Binding an HscB homolog with a helical minibinder

A phenylalanine, on a helix just one turn from a lysine, marked the site we will look at. It belonged to the co-chaperone protein HscB homolog from an Oceanospirillaceae bacterium, and facing it was a 69-residue minibinder. The structures and binding effects described here may be believable, but all were computed and none measured.

The target: MQETRQVDLTKDYFSNLGLPCGYQIDLAALADSHRQLQQAHHPDRFAASGEAEQRQAVQTASYLNQAYGVLRSPLKRAIYLLELQGMEPLAPTNTSMPMDFLLQQMQLRERMEELPAAADVEAEIEQLADELLAMHKQLQTDFAAAYEASQLPAAEVVVRKLQFIEKLQQECNDLEGRLLD

The starting binder: SPEERAALEAELYALLQRLYDVTMMFDEAEEAAAESGDETEEERERRRREQERLQREIKREIRAIMRQL

A model of the two together, with the target as the first chain:
């Protein structure tokens, strides 16, 4: 008989999903833990229980989905870790970014604007998507290093860079969909 | 002159930061509209056109400064 793990709202998402707290996590272990906990806490298992227990089961299942959604996302996981440190990442009070990143931003924007006129649009989109993916992976490494060194303001700048790169990835995907149709 | 170059570089930084801020402001607006489901297609298109207009204007100013540097 598998022992049902209790979900404790006073604990963080990592603890409730049985993972060490940190940015670098085992995604397979995360998925396995989420699946096992959802099976154990599925509302169908409480169909013969009172309404209070059924409502609690629904709330627990919803919490586990939210926790999984946050931890599986490199950006949301980073934001969550900074929130656990008492920060409010992405607050509108300070959006200052380094000059080198701001120049890169404009270069990427110009490149995207020129894509529809490219000689081989599909090849250029694929190359841009690959570069954005590589940048996203490097930013994850940069966040992990800054966070583990307790350089929290630097880690927050990396979160803003990740957010921007994900926006460009979405725009690149949208453009690909339009041009292939 | 060094003073003129420093002024141009400061203006360039401000415009590049504004381009970033405008981009993220519209991204937040798009996410909020998607979560609410209240935005019509015409409202979404108007927001997209405004974003594109602002970005073009800012980039035009950036390019003008870069030509002076």
């Amino acid at each position: 008989m598998q022992e049902t793990r209790q979900v404790d709202l006073t604990k963080d998402y990592f603890s409730n999903l049985g993972l060490p707290c940190g940015y670098q996590i085992d995604l397979a272990a995360l998925a396995d833990s989420h699946r096992q906990l959802q099976q154990a806490h599925h509302p169908d298992r409480f169909a013969a229980s009172g309404e209070a227990e059924q409502r609690q089961a629904v709330q627990t299942a919803s919490y586990l989905n939210q926790a999984y959604g946050v931890l599986r996302s490199p950006l949301k996981r980073a934001i969550y870790l900074l929130e656990l440190q008492g920060m409010e990442p992405l607050a509108p009070t300070n959006t200052s970014m380094p000059m080198d990143f701001l120049l890169q931003q404009m270069q990427l924007r110009e490149r995207m604007e020129e894509l529809p006129a490219a000689a081989d649009v599909e090849a250029e989109i694929e190359q841009l998507a690959d570069e954005l993916l590589a940048m996203h992976k490097q930013l994850q490494t940069d966040f992990a290093a800054a966070y583990e060194a307790s350089q929290l303001p630097a880690a927050e700048v990396v979160v803003r860079k990740l957010q921007f790169i994900e926006k460009l990835q979405q725009e690149c995907n949208d453009l690909e969909g339009r041009l292939l149709d | 002159s060094p003073e003129e170059r420093a002024a141009l570089e400061a203006e360039l930084y401000a415009l590049l930061q504004r381009l970033y801020d405008v981009t993220m402001m519209f991204d937040e607006a798009e996410e909020a509209a998607a979560e609410s489901g209240d935005e019509t297609e015409e409202e979404r298109e108007r927001r997209r056109r405004e974003q594109e207009r602002l970005q073009r204007e800012i980039k035009r100013e950036i390019r003008a400064i870069m030509r002076q540097l």

That phenylalanine was the target's F164, and the lysine K167. The binder's first helix lay against both and along the target's stretch from T95 to M106, while its second helix reached M106, E110 and E113. Each step made swaps in the best design so far, the parent.

We begin with L19Q and Y20L on the first helix, together predicted to weaken binding greatly. L19 had rested on the target's Q105 and M106, and Y20 among its M97, F101, L102, Q105 and F164. The variant had no reliable pose, perhaps because both swaps removed nonpolar surface.

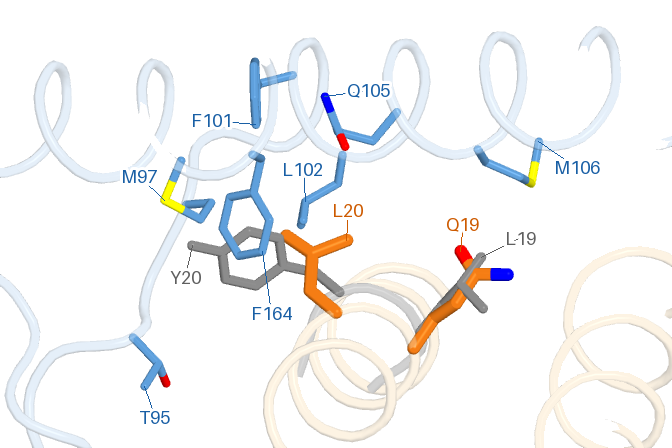
L19Q and Y20L, with old side chains in gray, new ones in orange, and target residues including F101, M106 and F164 in blue. In every panel, a dashed line is a polar contact in that particular model; a bond that most other predictions lack is treated as absent in the text.

With E30D the modelled interaction got stronger, and this became the parent. Both glutamate and the shorter aspartate formed a salt bridge from the first helix to the target's K167, so the contacts left the gain unexplained.

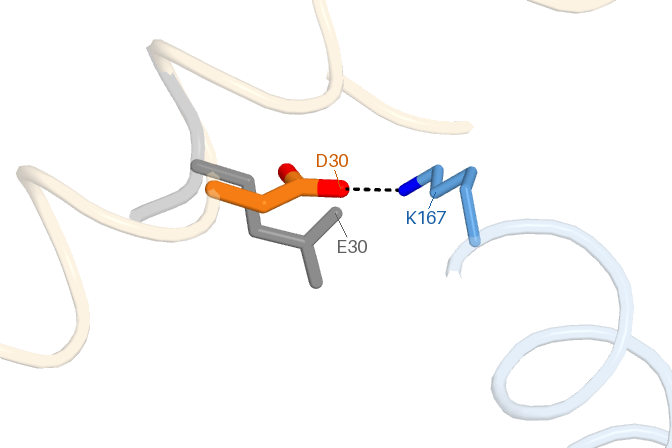
E30D beside the target's K167.

Next came L16F with D30G, predicted to diminish binding sharply. On the first helix, L16 had nestled against the target's M99, L102, L103 and M106. No dependable pose emerged. The ring may have been too bulky, and glycine could not keep the salt bridge, but the two effects were inseparable.

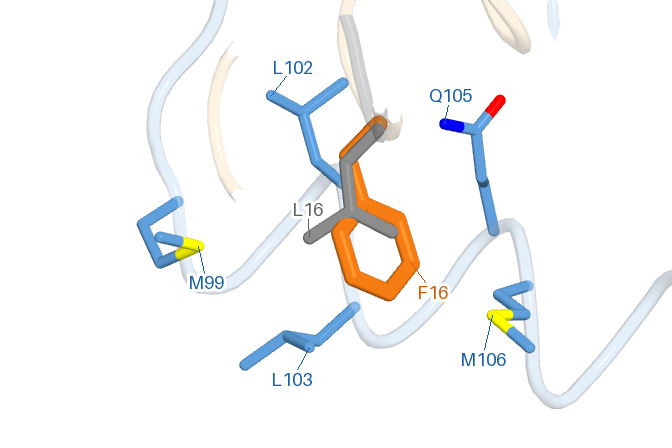
L16F laid onto the earlier pose, near the target's M99, L102, L103 and M106.

D21Q, also on the first helix, was predicted to weaken binding. Either side chain hydrogen-bonded to T95 in the target's loop. Elsewhere, some contacts formed, but binder L16 and L19 lost the target's Q105, and Y20 lost its F101, which may have tipped the balance.

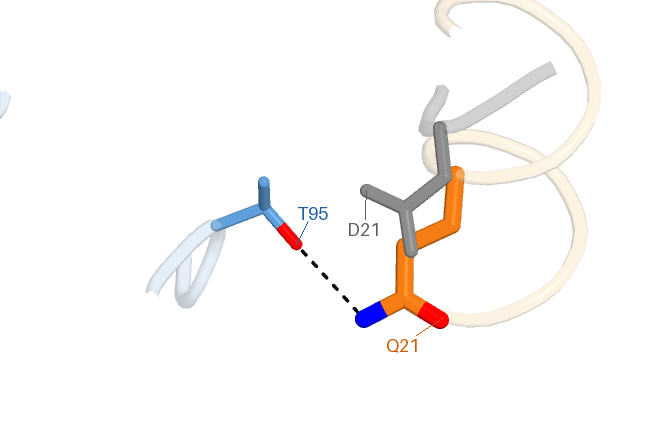
D21Q beside the target's T95.

Pairing Y20Q with T23E made the modelled interaction much weaker. The pose shifted, and Q20 touched the target's F164 and K167 without tyrosine's reach to M97, F101 and L102. A turn along, T23 had hydrogen-bonded to the target's R109 and leaned on F164; E23 formed a salt bridge with R109 but approached the like-charged E171. Lost packing and repulsion could both have contributed.

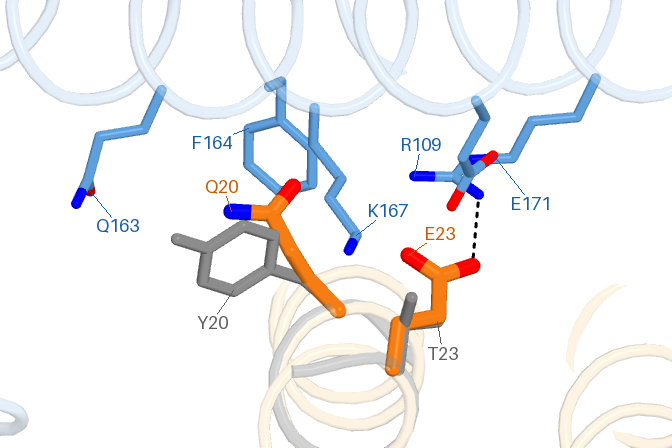
Y20Q and T23E, with the old binder laid onto the new pose, near the target's R109, F164, K167 and E171.

L16W alone was predicted to weaken binding severely. Leucine had fitted the hydrophobic patch around the target's M99 and L102, whereas the tryptophan variant could not be placed with confidence. Its double ring was plausibly too large.

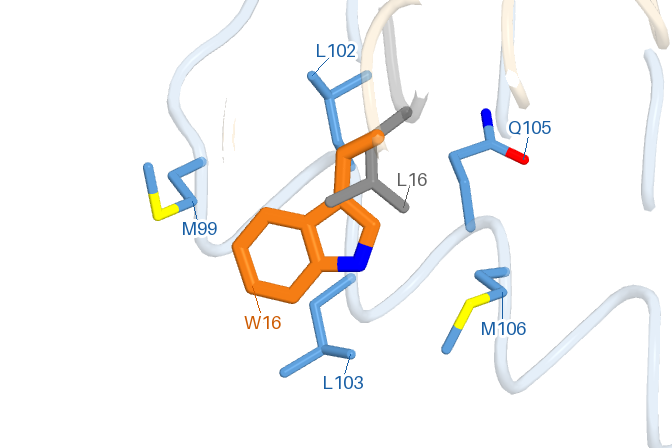
L16W among the target's M99, L102, L103 and M106.

The step combining Y20F and Q51E was predicted to boost binding, and both swaps were carried forward. F20, lacking only the hydroxyl, kept tyrosine's contacts and added the target's R160. On the second helix, Q51 had merely grazed the target's E171; E51 gained a salt bridge to K167, despite having that acid nearby. The less polar ring, the new charge pair or both may have helped.

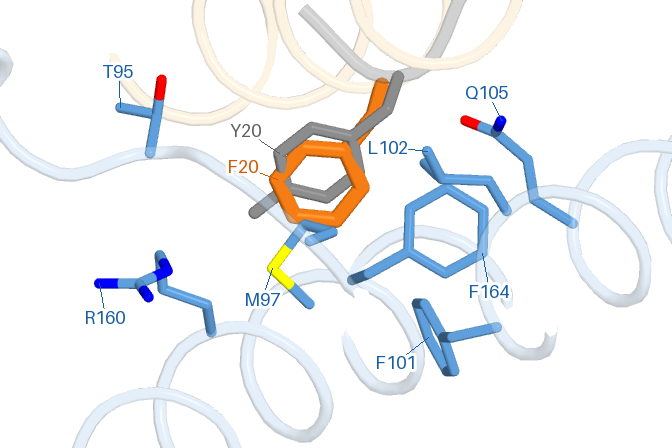
Y20F among the target's M97, F101, L102, R160 and F164.

After L19P, the modelled interaction was far weaker. Leucine had lain against the target's Q105, and the variant found no convincing pose. Proline, which lacks a backbone amide hydrogen, probably disturbed the first helix.

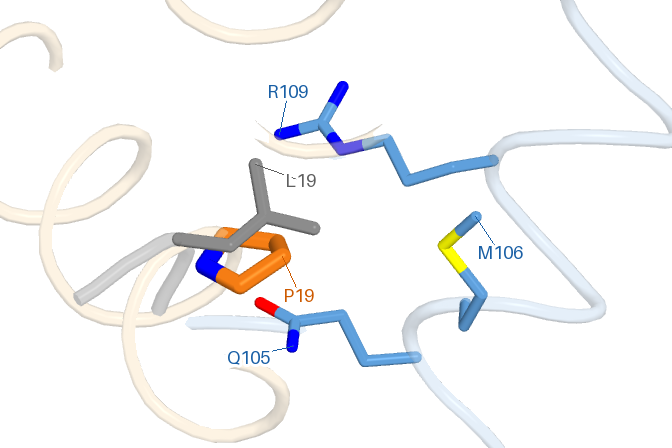
L19P laid onto the earlier pose, by the target's Q105, M106 and R109.

L16N was predicted to diminish binding greatly. Leucine's fit against the target's M99, L102 and L103 gave way to an uncertain pose, presumably because a small polar amide suited those oily neighbours poorly.

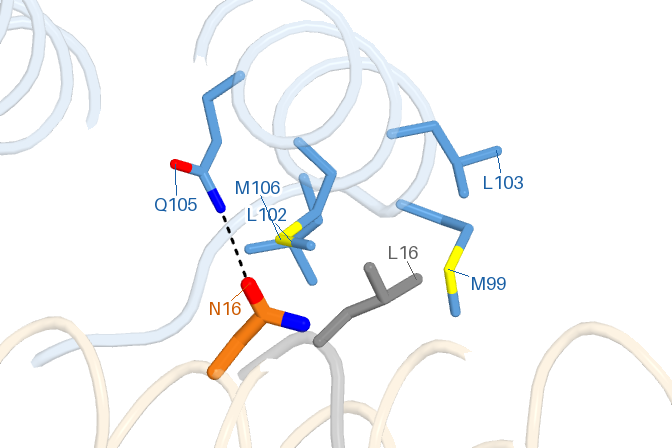
L16N near the target's M99, L102 and L103.

T23S left predicted binding about the same, and the parent stayed. Serine kept the hydrogen bond to the target's R109 and the contacts with F164 and K167, suggesting that threonine's methyl group added little.

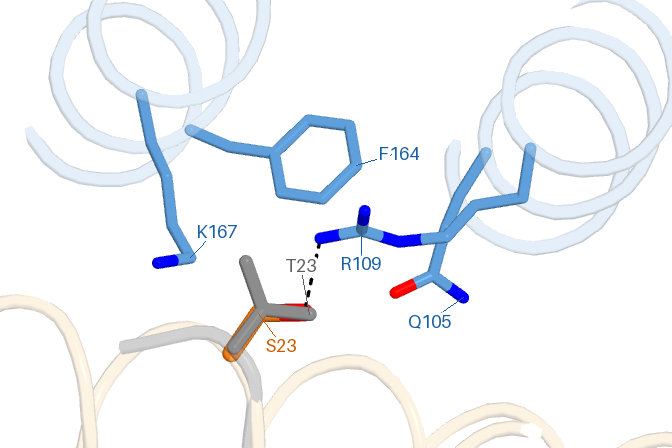
T23S with the target's R109, F164 and K167.

Then came L16I, and the modelled interaction got much weaker. There was no trustworthy pose to compare with leucine's. Isoleucine has the same size and similar hydrophobicity but branches nearer the backbone, so the patch around the target's L102 seemed to select for shape as well.

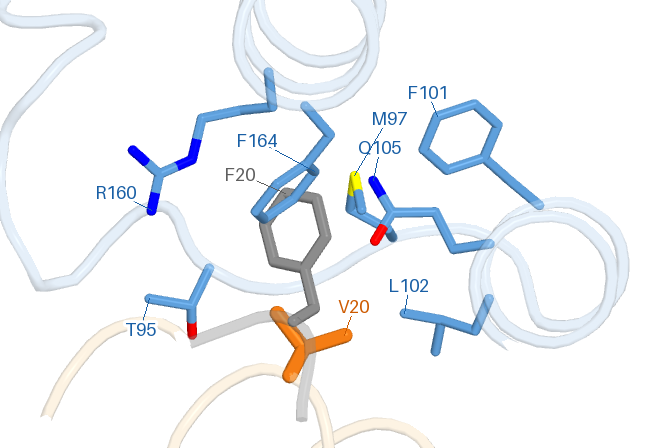
F20V near the target's M97, F101, L102, R160 and F164.



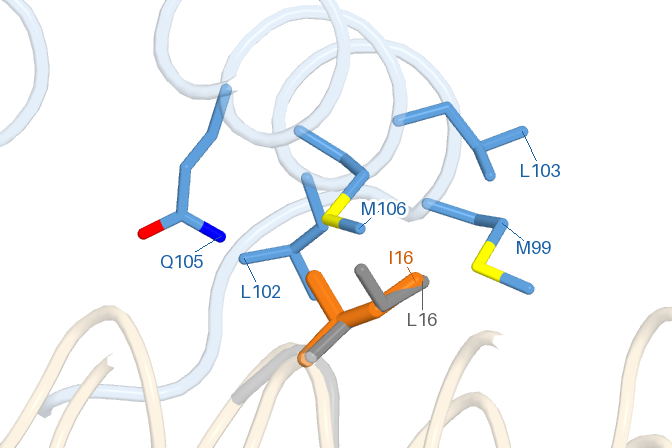
L16I laid onto the earlier pose, near the target's M99, L102 and L103.

Just before that isoleucine swap, and from the same parent, F20V with M66N had been predicted to weaken binding greatly. F20 had spanned the target's M97, F101, L102, R160 and F164, while M66 on the second helix only brushed L103. The pose became unreliable. Losing the ring seemed the likelier cause, though neither swap was tried alone.

L12F with Q17Y, both on the first helix, was predicted to diminish binding steeply. L12 had touched the target's M99, and Q17 had hydrogen-bonded to the loop backbone at T95 and M97. No clear pose remained; the rings may have crowded this region or cost those bonds.

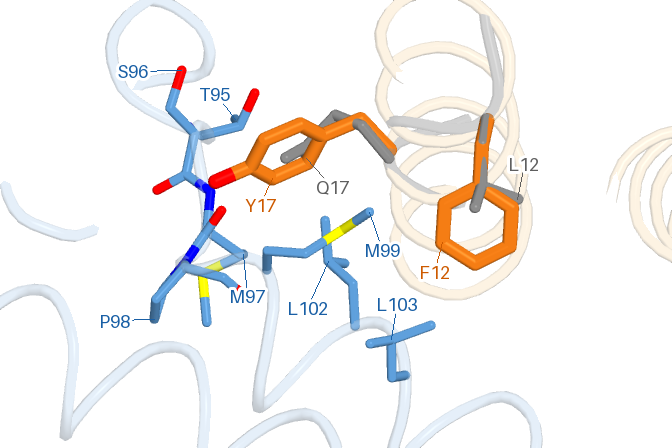
L12F and Q17Y laid onto the earlier pose, by the target's T95, S96, M97 and M99.

Together, D27G, Q55S and K59R were predicted to strengthen binding, giving a new parent. On the second helix, R59 kept lysine's contact with the target's M106 and its salt bridge to E113, while adding packing against R109 and a bridge to E110. G27 and S55 largely withdrew from the target's K167 and R109, respectively. Meanwhile binder E51 paired with R109, and binder R56 with E113. The richer charge network may explain the gain, though no single swap could be credited.

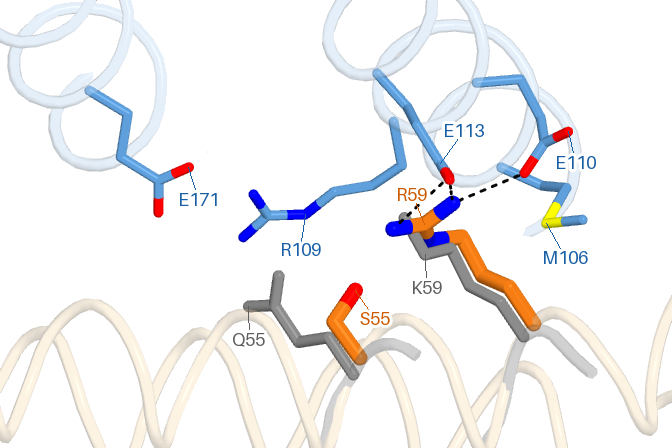
K59R and Q55S with the target's M106, R109, E110 and E113.

With G27E, R48D and E51Y, the modelled interaction got weaker. E27 rested on the target's K167, and D48 gave up arginine's contact with the like-charged R178. Y51 hydrogen-bonded to the target's R109 and E171 but forfeited glutamate's salt bridges to R109 and K167, possibly the costliest change.

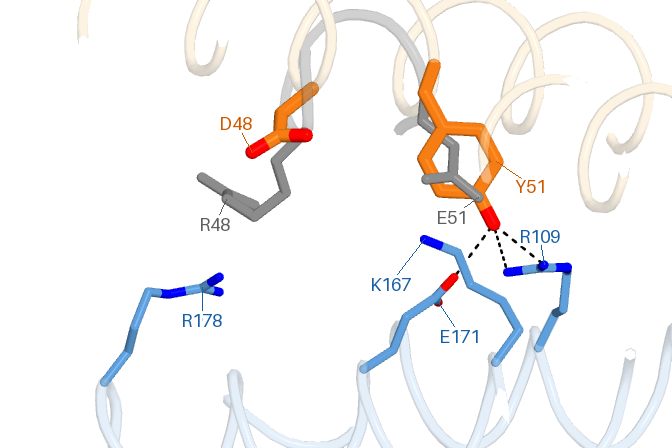
E51Y and R48D near the target's R109, K167, E171 and R178.

T23S with I62A made little difference to predicted binding, so the parent was retained. S23 again kept threonine's contacts. On the second helix, A62 still touched the target's M106, and binder L16, L19 and R63 also settled against it, perhaps compensating for the smaller side chain.

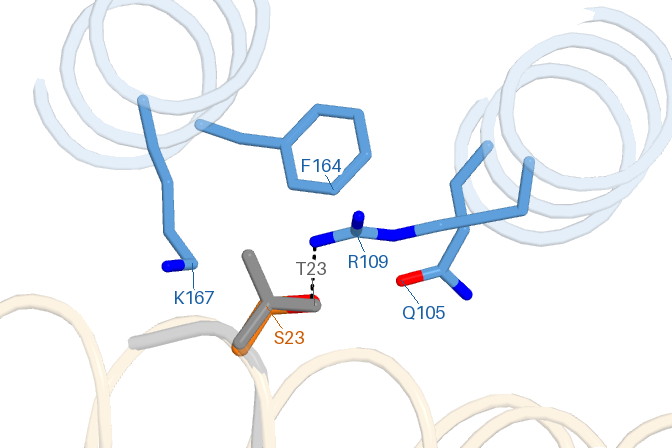
T23S beside the target's Q105, R109, F164 and K167.

The best design overall carried Y20F, D27G, E30D, Q51E, Q55S and K59R. Its modelled interaction was far stronger than the starting binder's, and its interface was confidently predicted.

Its sequence: SPEERAALEAELYALLQRLFDVTMMFGEADEAAAESGDETEEERERRRREEERLSREIRREIRAIMRQL

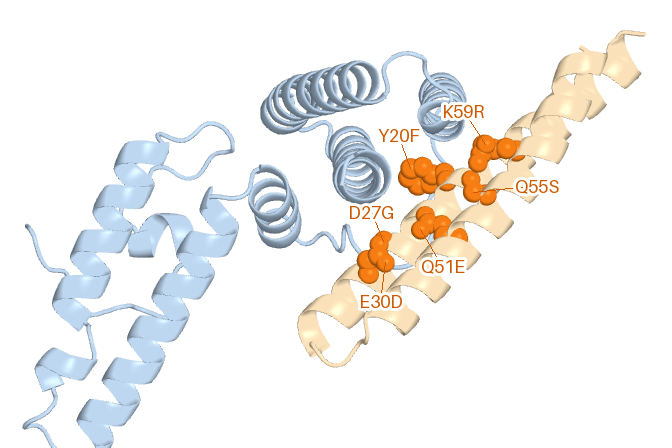
The whole final complex, with the target pale blue, the binder pale orange and side chains that differ from the start as orange spheres.

So what did this target want? On the binder's first helix, the predictions favored leucine at 16 against the target's M99, L102 and L103, and an aromatic ring at 20 reaching F101 and F164. The best design also kept L19, along with Q17 and D21 for hydrogen bonds to the target's loop. Either threonine or serine served at 23.

Around that core, the predictions favored complementary charges: aspartate at 30 and glutamate at 51 toward the target's K167, with the latter also reaching R109, and second-helix arginines toward its E110 and E113, although the evidence at 51 and 59 came from combined swaps. They argued against bulky, polar or beta-branched replacements at 16, proline at 19, glutamine at 21, and combinations that removed the ring at 20 or put rings at 12 and 17.